Reshaping a nanobody against the molybdopterin synthase catalytic subunit

A histidine on a helix of our target, the molybdopterin synthase catalytic subunit, meets two loops of the starting nanobody, CDR1 and CDR3. CDR3 also runs along a neighbouring target strand. All structures here are computed, and every verdict on binding is a prediction drawn from them, not a measurement.

Target: MIDNWLREIKENPQSKSAGMILIHNGIVRETSKDGKPVKGMKLSYDAKKLNEIIHDIKTKQGIVDVRVWINEGELKVGDDIMIVLVAGRLRTDVFPALQELVGKIKNEVVNEEEIF

Starting nanobody: QVQLQESGGGLVAAGGSLRLSCAASGNGFSEYDLGWYRQAPGKERELVASIDPDGDTKYADSVKGRFTISRDNAKNTVYLAMASLKPEDTAVYYCAAIRVIVYKGPGSIYIVDAYWGQGTQVTVSS

A model of the two together, with the target as the first chain:
């Protein structure tokens, strides 16, 4: 998935202004935020809200490409939660955009139920 | 594969009116969320107005009641009618066509498909 996305972006003539590609890959940790052992996670997400957030991020100046994949169902420790990609002109455009996008996905889009 | 060209900008006195047009070439125009964005010198680009494929509109607070967005899918064109123009409306106005493409599979992949025009200058003199 990631290798294909990188190839597609680098081969797309419309993406030639991109000077940076940044990727967030969320994975299931073995411990909760409070340090409790985790066996897995039940994951769901709000597709309508995700659509709105991705659209907004793409309208920011300097952003060239936005791609999101979110896993669904019962996940094991070490499984991917999500892969989020932002490509853009400059680091000063891309870092804040990815930080906002991932933050909104985690706070407004996904429902993560850890299994203990 | 979509090219957008704005027209209709220029110099206008405060209180005046302008109508911007954005012509699109390519297929699938009716499937895009269309919008006008503006950027004044030294400022970030901001949404002015948008219209989705169903005809639902959104406006920035600063232009509500003065600007009207419309689309003509038969002509592949989006319009911005601007009335009661103020000096603070001075900016380069950009047309955009944006959609989110979803590829179904083991999980779903969301990709944003977006095209931008080159911009047209609007200058409102006091």
């Amino acid at each position: 998935m990631i290798d294909n996305w990188l190839r597609e972006i680098k081969e797309n003539p419309q993406s030639k202004s991109a000077g940076m590609i940044l990727i967030h890959n969320g994975i299931v940790r073995e411990t909760s935020k409070d340090g409790k052992p985790v066996k897995g996670m039940k994951l769901s997400y709000d597709a309508k809200k995700l659509n709105e957030i991705i659209h907004d991020i793409k309208t920011k100046q300097g952003i060239v490409d936005v791609r999101v994949w979110i896993n669904e169902g019962e996940l094991k420790v070490g499984d991917d939660i999500m892969i989020v990609l932002v490509a853009g002109r400059l680091r000063t455009d891309v870092f804040p955009a990815l930080q906002e996008l991932v933050g909104k996905i985690k706070n407004e889009v996904v429902n993560e139920e850890e299994i203990f | 594969q979509v090219q957008l060209q704005e027209s209709g900008g220029g110099l206008v006195a405060a209180g005046g009116s302008l109508r911007l047009s954005c012509a699109a070439s390519g297929n699938g125009f009716s499937e895009y969320d269309l919008g006008w964005y503006r950027q004044a010198p030294g400022k970030e680009r901001e949404l002015v107005a948008s219209i989705d494929p169903d005809g639902d509109t959104k406006y920035a607070d600063s232009v509500k009641g003065r600007f009207t967005i419309s689309r003509d899918n038969a002509k592949n064109t989006v319009y911005l009618a601007m009335a009661s123009l103020k000096p603070e409306d001075t900016a380069v106005y950009y047309c955009a066509a944006i959609r989110v493409i979803v590829y179904k599979g083991p999980g779903s992949i969301y990709i944003v498909d977006a095209y931008w025009g080159q911009g047209t200058q609007v200058t409102v003199s006091s």

Numbering is sequential along each chain, not by an antibody scheme. Each step changes the nanobody and is compared with the incumbent, the best design so far.

Q: Is Tyr115 to Leu, in CDR3, good or bad for binding?

A: Very bad, by prediction. The tyrosine rests against the target's Gln14. With the smaller, nonaromatic leucine, the nanobody has no reliably modelled position on the target.

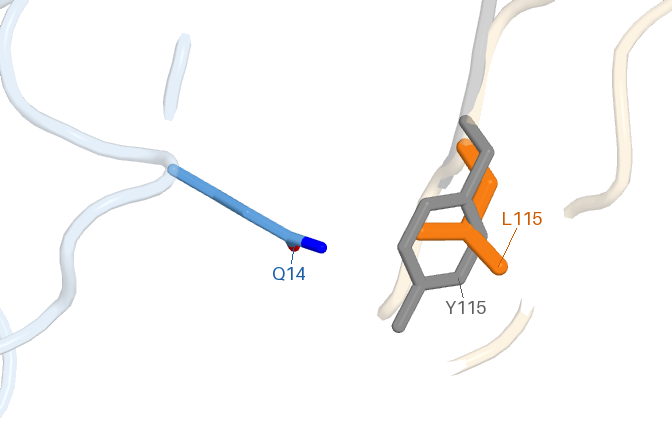
Tyr115 to Leu near Gln14, with the old side chain gray, the new one orange and target residues blue. Dashes in these pictures mark polar contacts in a single prediction; the text counts only contacts that most of the models share.

Q: Is the nanobody improved by Tyr115 to Met?

A: It appears not; predicted binding worsens greatly. Methionine is flexible but offers the target's Gln14 no flat ring, and the complex is again uncertain.

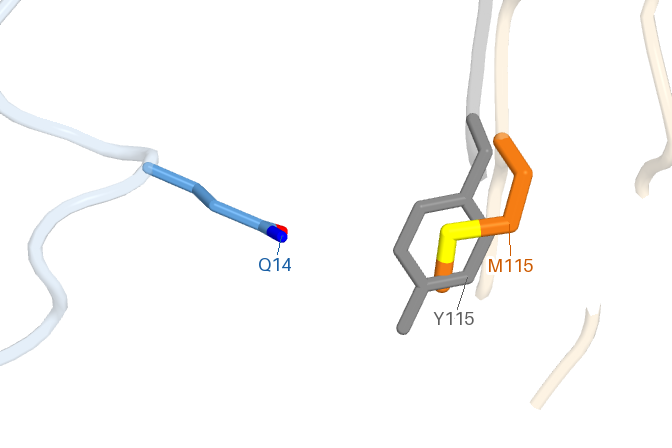
Tyr115 to Met near the target's Gln14.

Q: Does Ala114 to Met, in CDR3, leave binding better or worse than the incumbent's?

A: Worse, as modelled. Alanine touches the target's Lys58, while methionine reaches Thr59 as well. The added contact brings no benefit, perhaps because room beside this helix is limited.

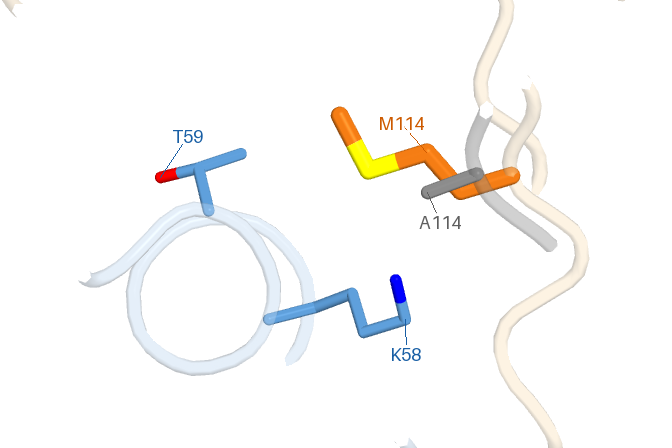
Ala114 to Met beside the target's Lys58 and Thr59.

Q: Good or bad for binding: Gly107 to Trp, in CDR3?

A: The prediction is very bad. Glycine only grazes the target's Trp69 and Ile70, and tryptophan leaves no dependable binding arrangement. The loop may need glycine's smallness or backbone freedom.

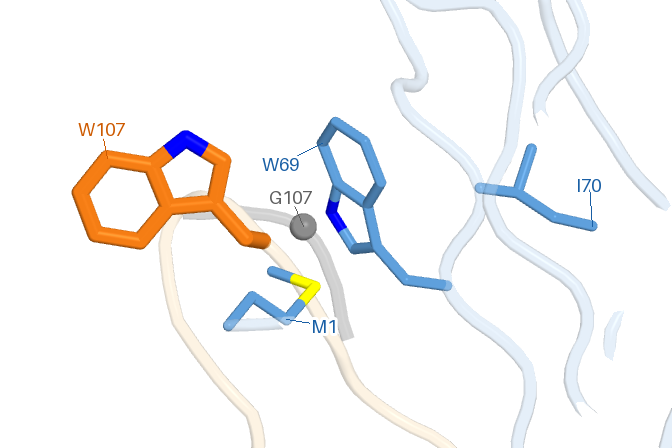
Gly107 to Trp near the target's Met1, Trp69 and Ile70.

Q: Does Tyr115 to Arg improve the design?

A: It appears not; computed binding is far worse. Arginine could in principle hydrogen-bond to the target's Gln14, yet no convincing complex emerges. All three replacements remove an aromatic ring, which may support the loop as well as touch the target.

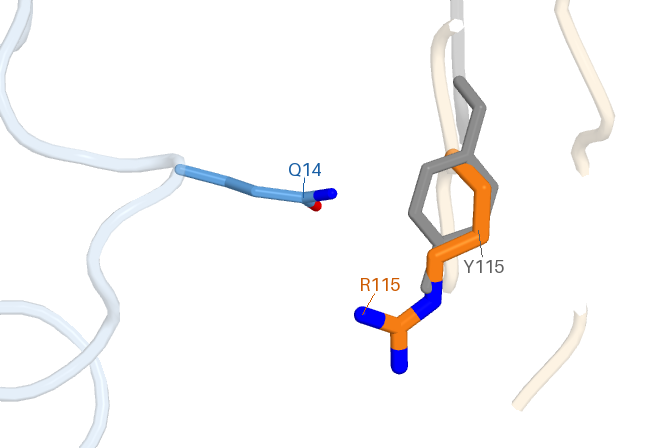
Tyr115 to Arg near the target's Gln14.

Q: Is binding better or worse with Ile109 to Thr, in CDR3?

A: Better, by prediction, and this becomes the incumbent. Isoleucine touches the target's Met1, Trp5 and Trp69; threonine keeps only Trp5. However, the nanobody's Ser108 gains a hydrogen bond to target Tyr45, its Val100 reaches target His55, and its Val112 trades target Ile54 for Val66. The smaller, more polar side chain may let the loop settle differently.

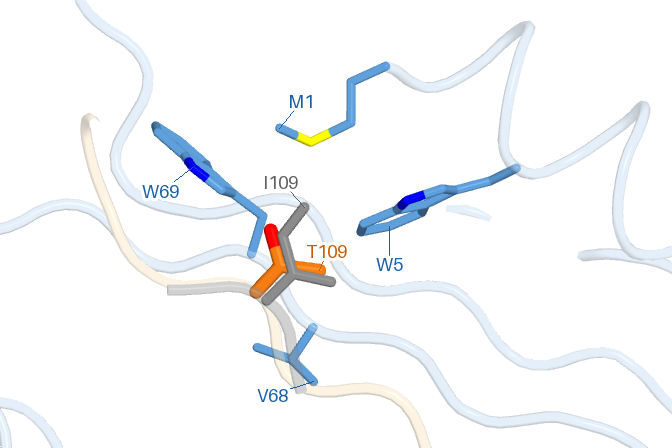
Ile109 to Thr among the target's Met1, Trp5 and Trp69.

Q: Is Gly107 to Ser good or bad for binding?

A: Very bad, as modelled. Glycine skims the target's Trp69, Ile70 and Asn71, and even this small addition makes the nanobody's placement uncertain. Backbone shape may matter more here than bulk.

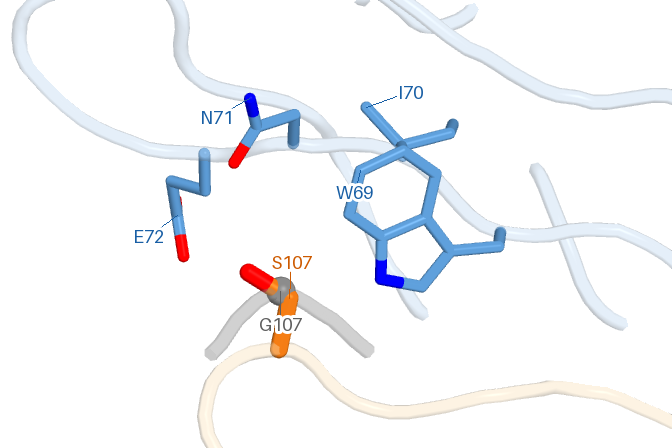
Gly107 to Ser near the target's Trp69, Ile70 and Asn71.

Q: Is the nanobody improved by Val112 to Leu, in CDR3?

A: It appears not; predicted binding hardly moves, so valine stays. Leucine preserves the contact and backbone hydrogen bond with target Val66 but loses Lys58. The nanobody's Ala114 also leaves that lysine while its Ile98 picks it up, and its Tyr37 leaves target Thr59.

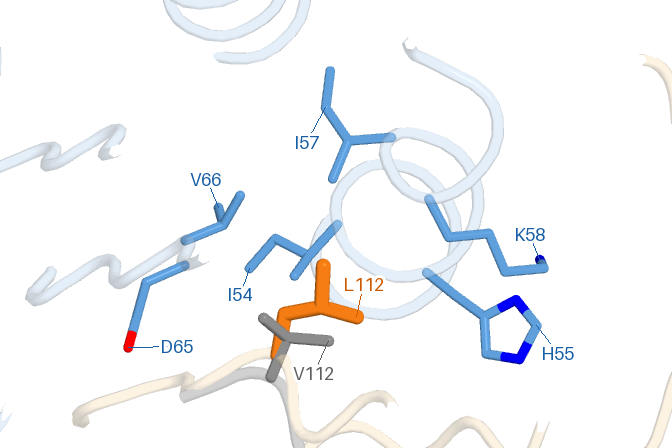
Val112 to Leu between the target's Ile54, Lys58 and Val66.

Q: With Ile98 to Val and Val102 to Ala together, both in CDR3, does the nanobody bind better or worse than the incumbent?

A: Better, as computed, and both changes are carried forward. Position 98 still touches target His55, while 102 has no lasting target contact before or after. The nanobody's Val112 regains target Ile54 but loses its backbone hydrogen bond to Val66. Neither change can be credited alone.

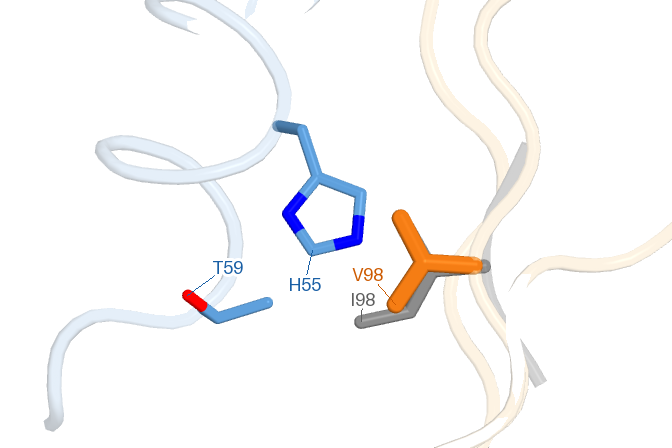
Ile98 to Val beside the target's His55 and Thr59.

Q: Good or bad for binding: Asp33 to Leu, in CDR1?

A: The prediction is very bad. Aspartate lies against target His55, and hydrogen-bonds to it in the starting design. Leucine cannot make such a bond and yields no trustworthy complex, suggesting that a short polar group suits this spot.

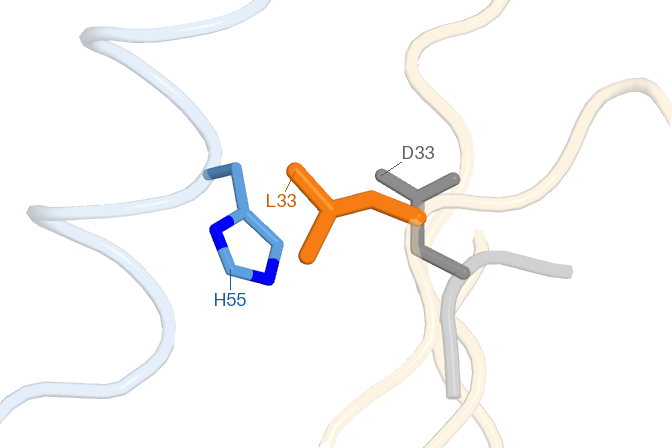
Asp33 to Leu beside the target's His55.

Q: Does Ile111 to Glu, in CDR3, improve the design?

A: It appears not; modelled binding worsens. Glutamate keeps isoleucine's contact with target Arg67 and adds a salt bridge to it, but also approaches the target's negative Glu8. Repulsion may offset the attraction, and the nanobody's Tyr110 loses touch with target Ile70.

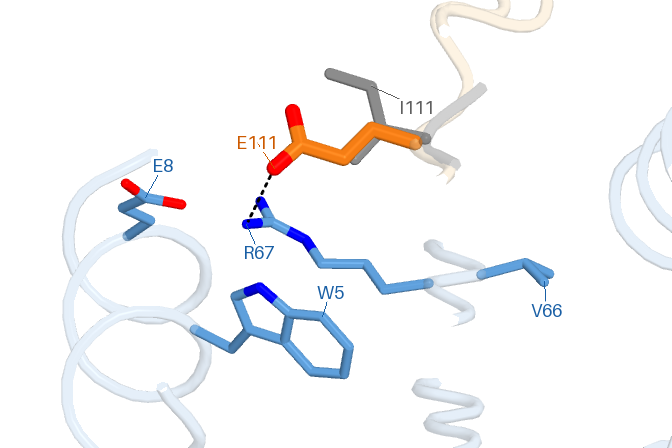
Ile111 to Glu near the target's Glu8 and Arg67.

Q: Does Ser108 to Thr, in CDR3, leave binding better or worse?

A: Better, by prediction, giving a new incumbent. The backbone hydrogen bond with target Ile70 stays, while the bond to target Tyr45 goes. The contacts do not explain the gain, though branched threonine may favor the extended backbone needed beside a strand.

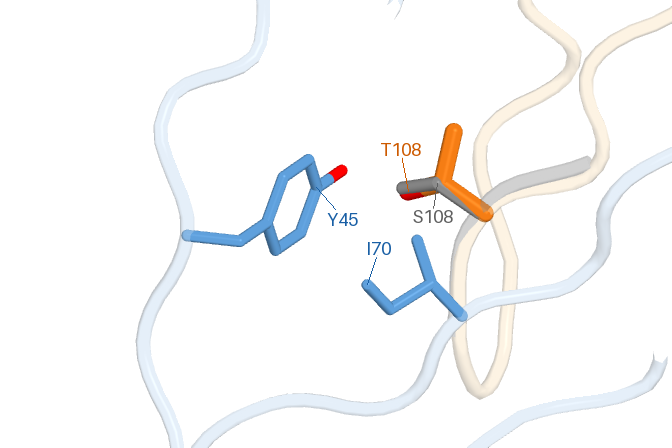
Ser108 to Thr beside the target's Tyr45 and Ile70.

Q: Is changing the nanobody's own Lys58 to Arg, in CDR2, good or bad?

A: Neither good nor bad in the prediction, so lysine stays. It just brushes target Glu52, whereas arginine forms a salt bridge with target Asp56. Such a pair at the rim may gain little over contact with water.

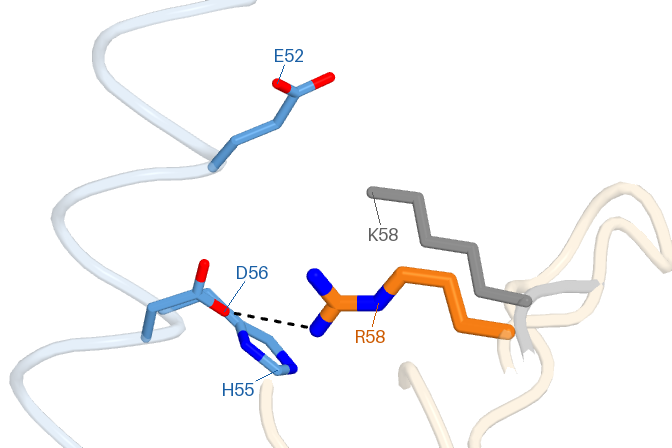
Nanobody Lys58 to Arg near the target's Glu52 and Asp56.

Q: Is the nanobody improved by Tyr110 to Ile, in CDR3?

A: It appears not; computed binding drops sharply. Tyrosine nestles among the target's Tyr45, Leu50, Ile54 and Ile70, hydrogen-bonding to Tyr45. Isoleucine touches Leu50, Ile54 and Val68 and keeps the backbone bond to Val68, but loses Tyr45 and Ile70. The nanobody's Val100 also leaves target Ile54 and His55. This pocket seems to need tyrosine's reach and perhaps its hydroxyl.

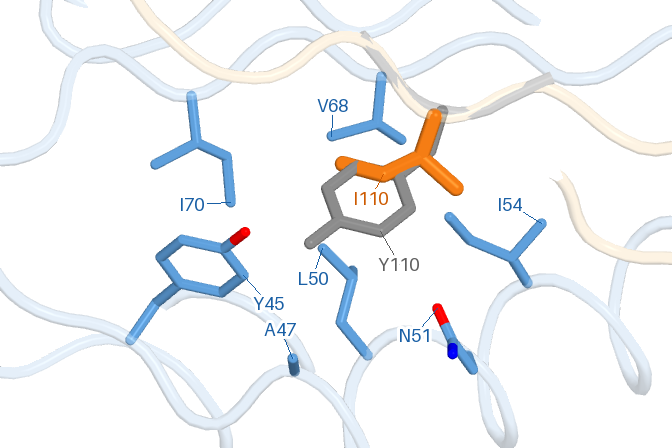
Tyr110 to Ile among the target's Tyr45, Leu50, Ile54 and Ile70.

Q: Now that Thr108 is in place, does Ile111 to Glu leave the nanobody holding the target better or worse?

A: Neither; predicted binding looks about equal, and isoleucine stays. Glutamate again pairs with target Arg67 close to Glu8, and the nanobody's Tyr110 again loses target Ile70. This time framework Arg45 gains contact with target Gln61. In neither setting does the salt bridge bring a net gain.

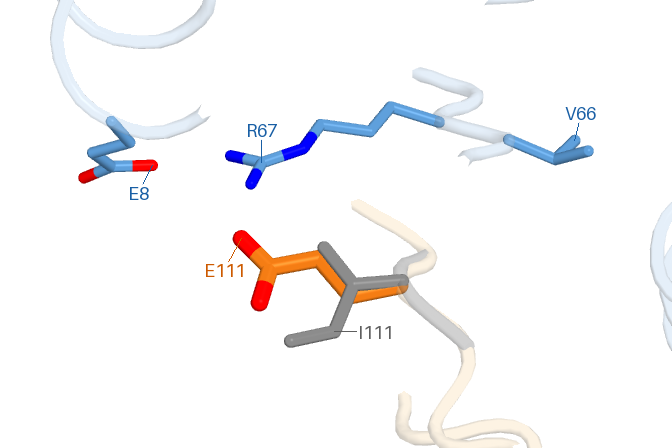
Ile111 to Glu between the target's Glu8 and Arg67.

Q: Good or bad for binding: Asp33 to Gln together with Thr108 to Phe?

A: Very bad, as modelled. The incumbent's aspartate meets target His55 and its threonine bonds through the backbone to target Ile70. With both enlarged, no reliable complex emerges, and either change could be responsible.

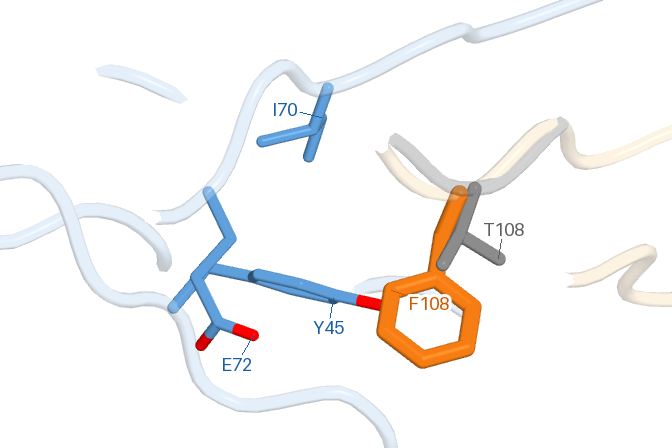
Thr108 to Phe near the target's Tyr45, Ile70 and Glu72.

Q: Is the present incumbent improved by Gly107 to Ser?

A: It appears not; predicted binding is far worse. Serine presses on target Trp69, which glycine only skims, but the flanking Pro106 and Thr108 lose their backbone hydrogen bonds to target Trp69 and Ile70. The nanobody's Val100 also leaves target His55. This supports the idea that glycine lets the loop fit the strand.

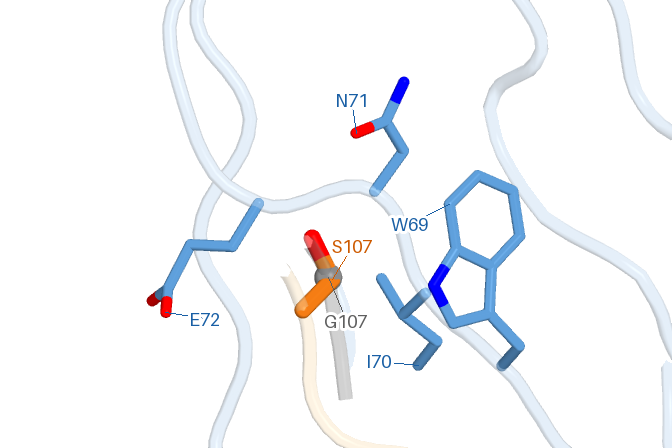
Gly107 to Ser against the target's Trp69 and Ile70.

Q: Does Ala114 to Arg leave binding better or worse?

A: Much worse, as computed. Arginine keeps the contact with target Lys58 and hydrogen-bonds to the backbone of Lys58 and Ile63, but brings two positive charges together. The nanobody's Asp33 gains a hydrogen bond to target His55, and its Glu44 a salt bridge to target Arg89. However, framework Tyr37 and Arg45 lose target Thr59, and framework Gln39 loses target Gln61. As with methionine, bulk may be the trouble, here compounded by charge.

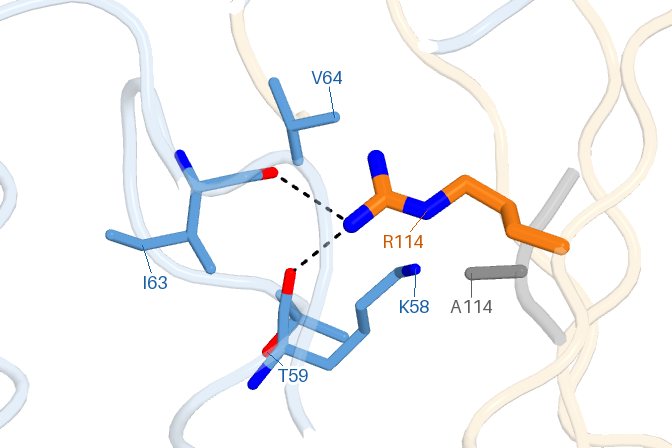
Ala114 to Arg near the target's Lys58, Thr59 and Ile63.

The best design carries Ile98 to Val, Val102 to Ala, Ser108 to Thr and Ile109 to Thr. It is predicted to bind far better than the start, with a confidently modelled interface.

Final nanobody: QVQLQESGGGLVAAGGSLRLSCAASGNGFSEYDLGWYRQAPGKERELVASIDPDGDTKYADSVKGRFTISRDNAKNTVYLAMASLKPEDTAVYYCAAVRVIAYKGPGTTYIVDAYWGQGTQVTVSS

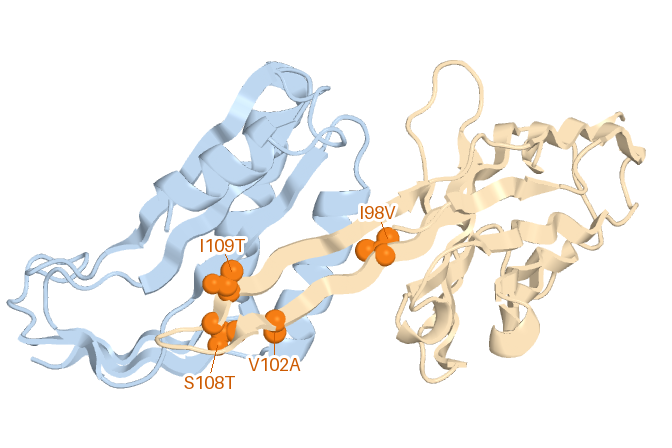
The final complex, with the target pale blue, the nanobody pale orange and side chains that differ from the start as orange spheres.

What does this target want? The predictions favor a CDR3 that hydrogen-bonds through its backbone to the target's Val68, Trp69 and Ile70, with glycine at nanobody position 107, threonines at 108 and 109, and tyrosine at 110 filling the pocket beside target Tyr45. Along the target's helix, they favor compact nanobody residues: Asp33, Val98 and Val100 at target His55, and Val112 and Ala114 at target Lys58. The framework adds contacts with target Thr59 and Gln61.

In the nanobody, the predictions favor keeping Tyr115, although it has no steady target contact in the final model. They argue against a side chain at 107, long residues at 114, leucine at 33 and isoleucine at 110, and they give no reward for new salt bridges from 58 or 111.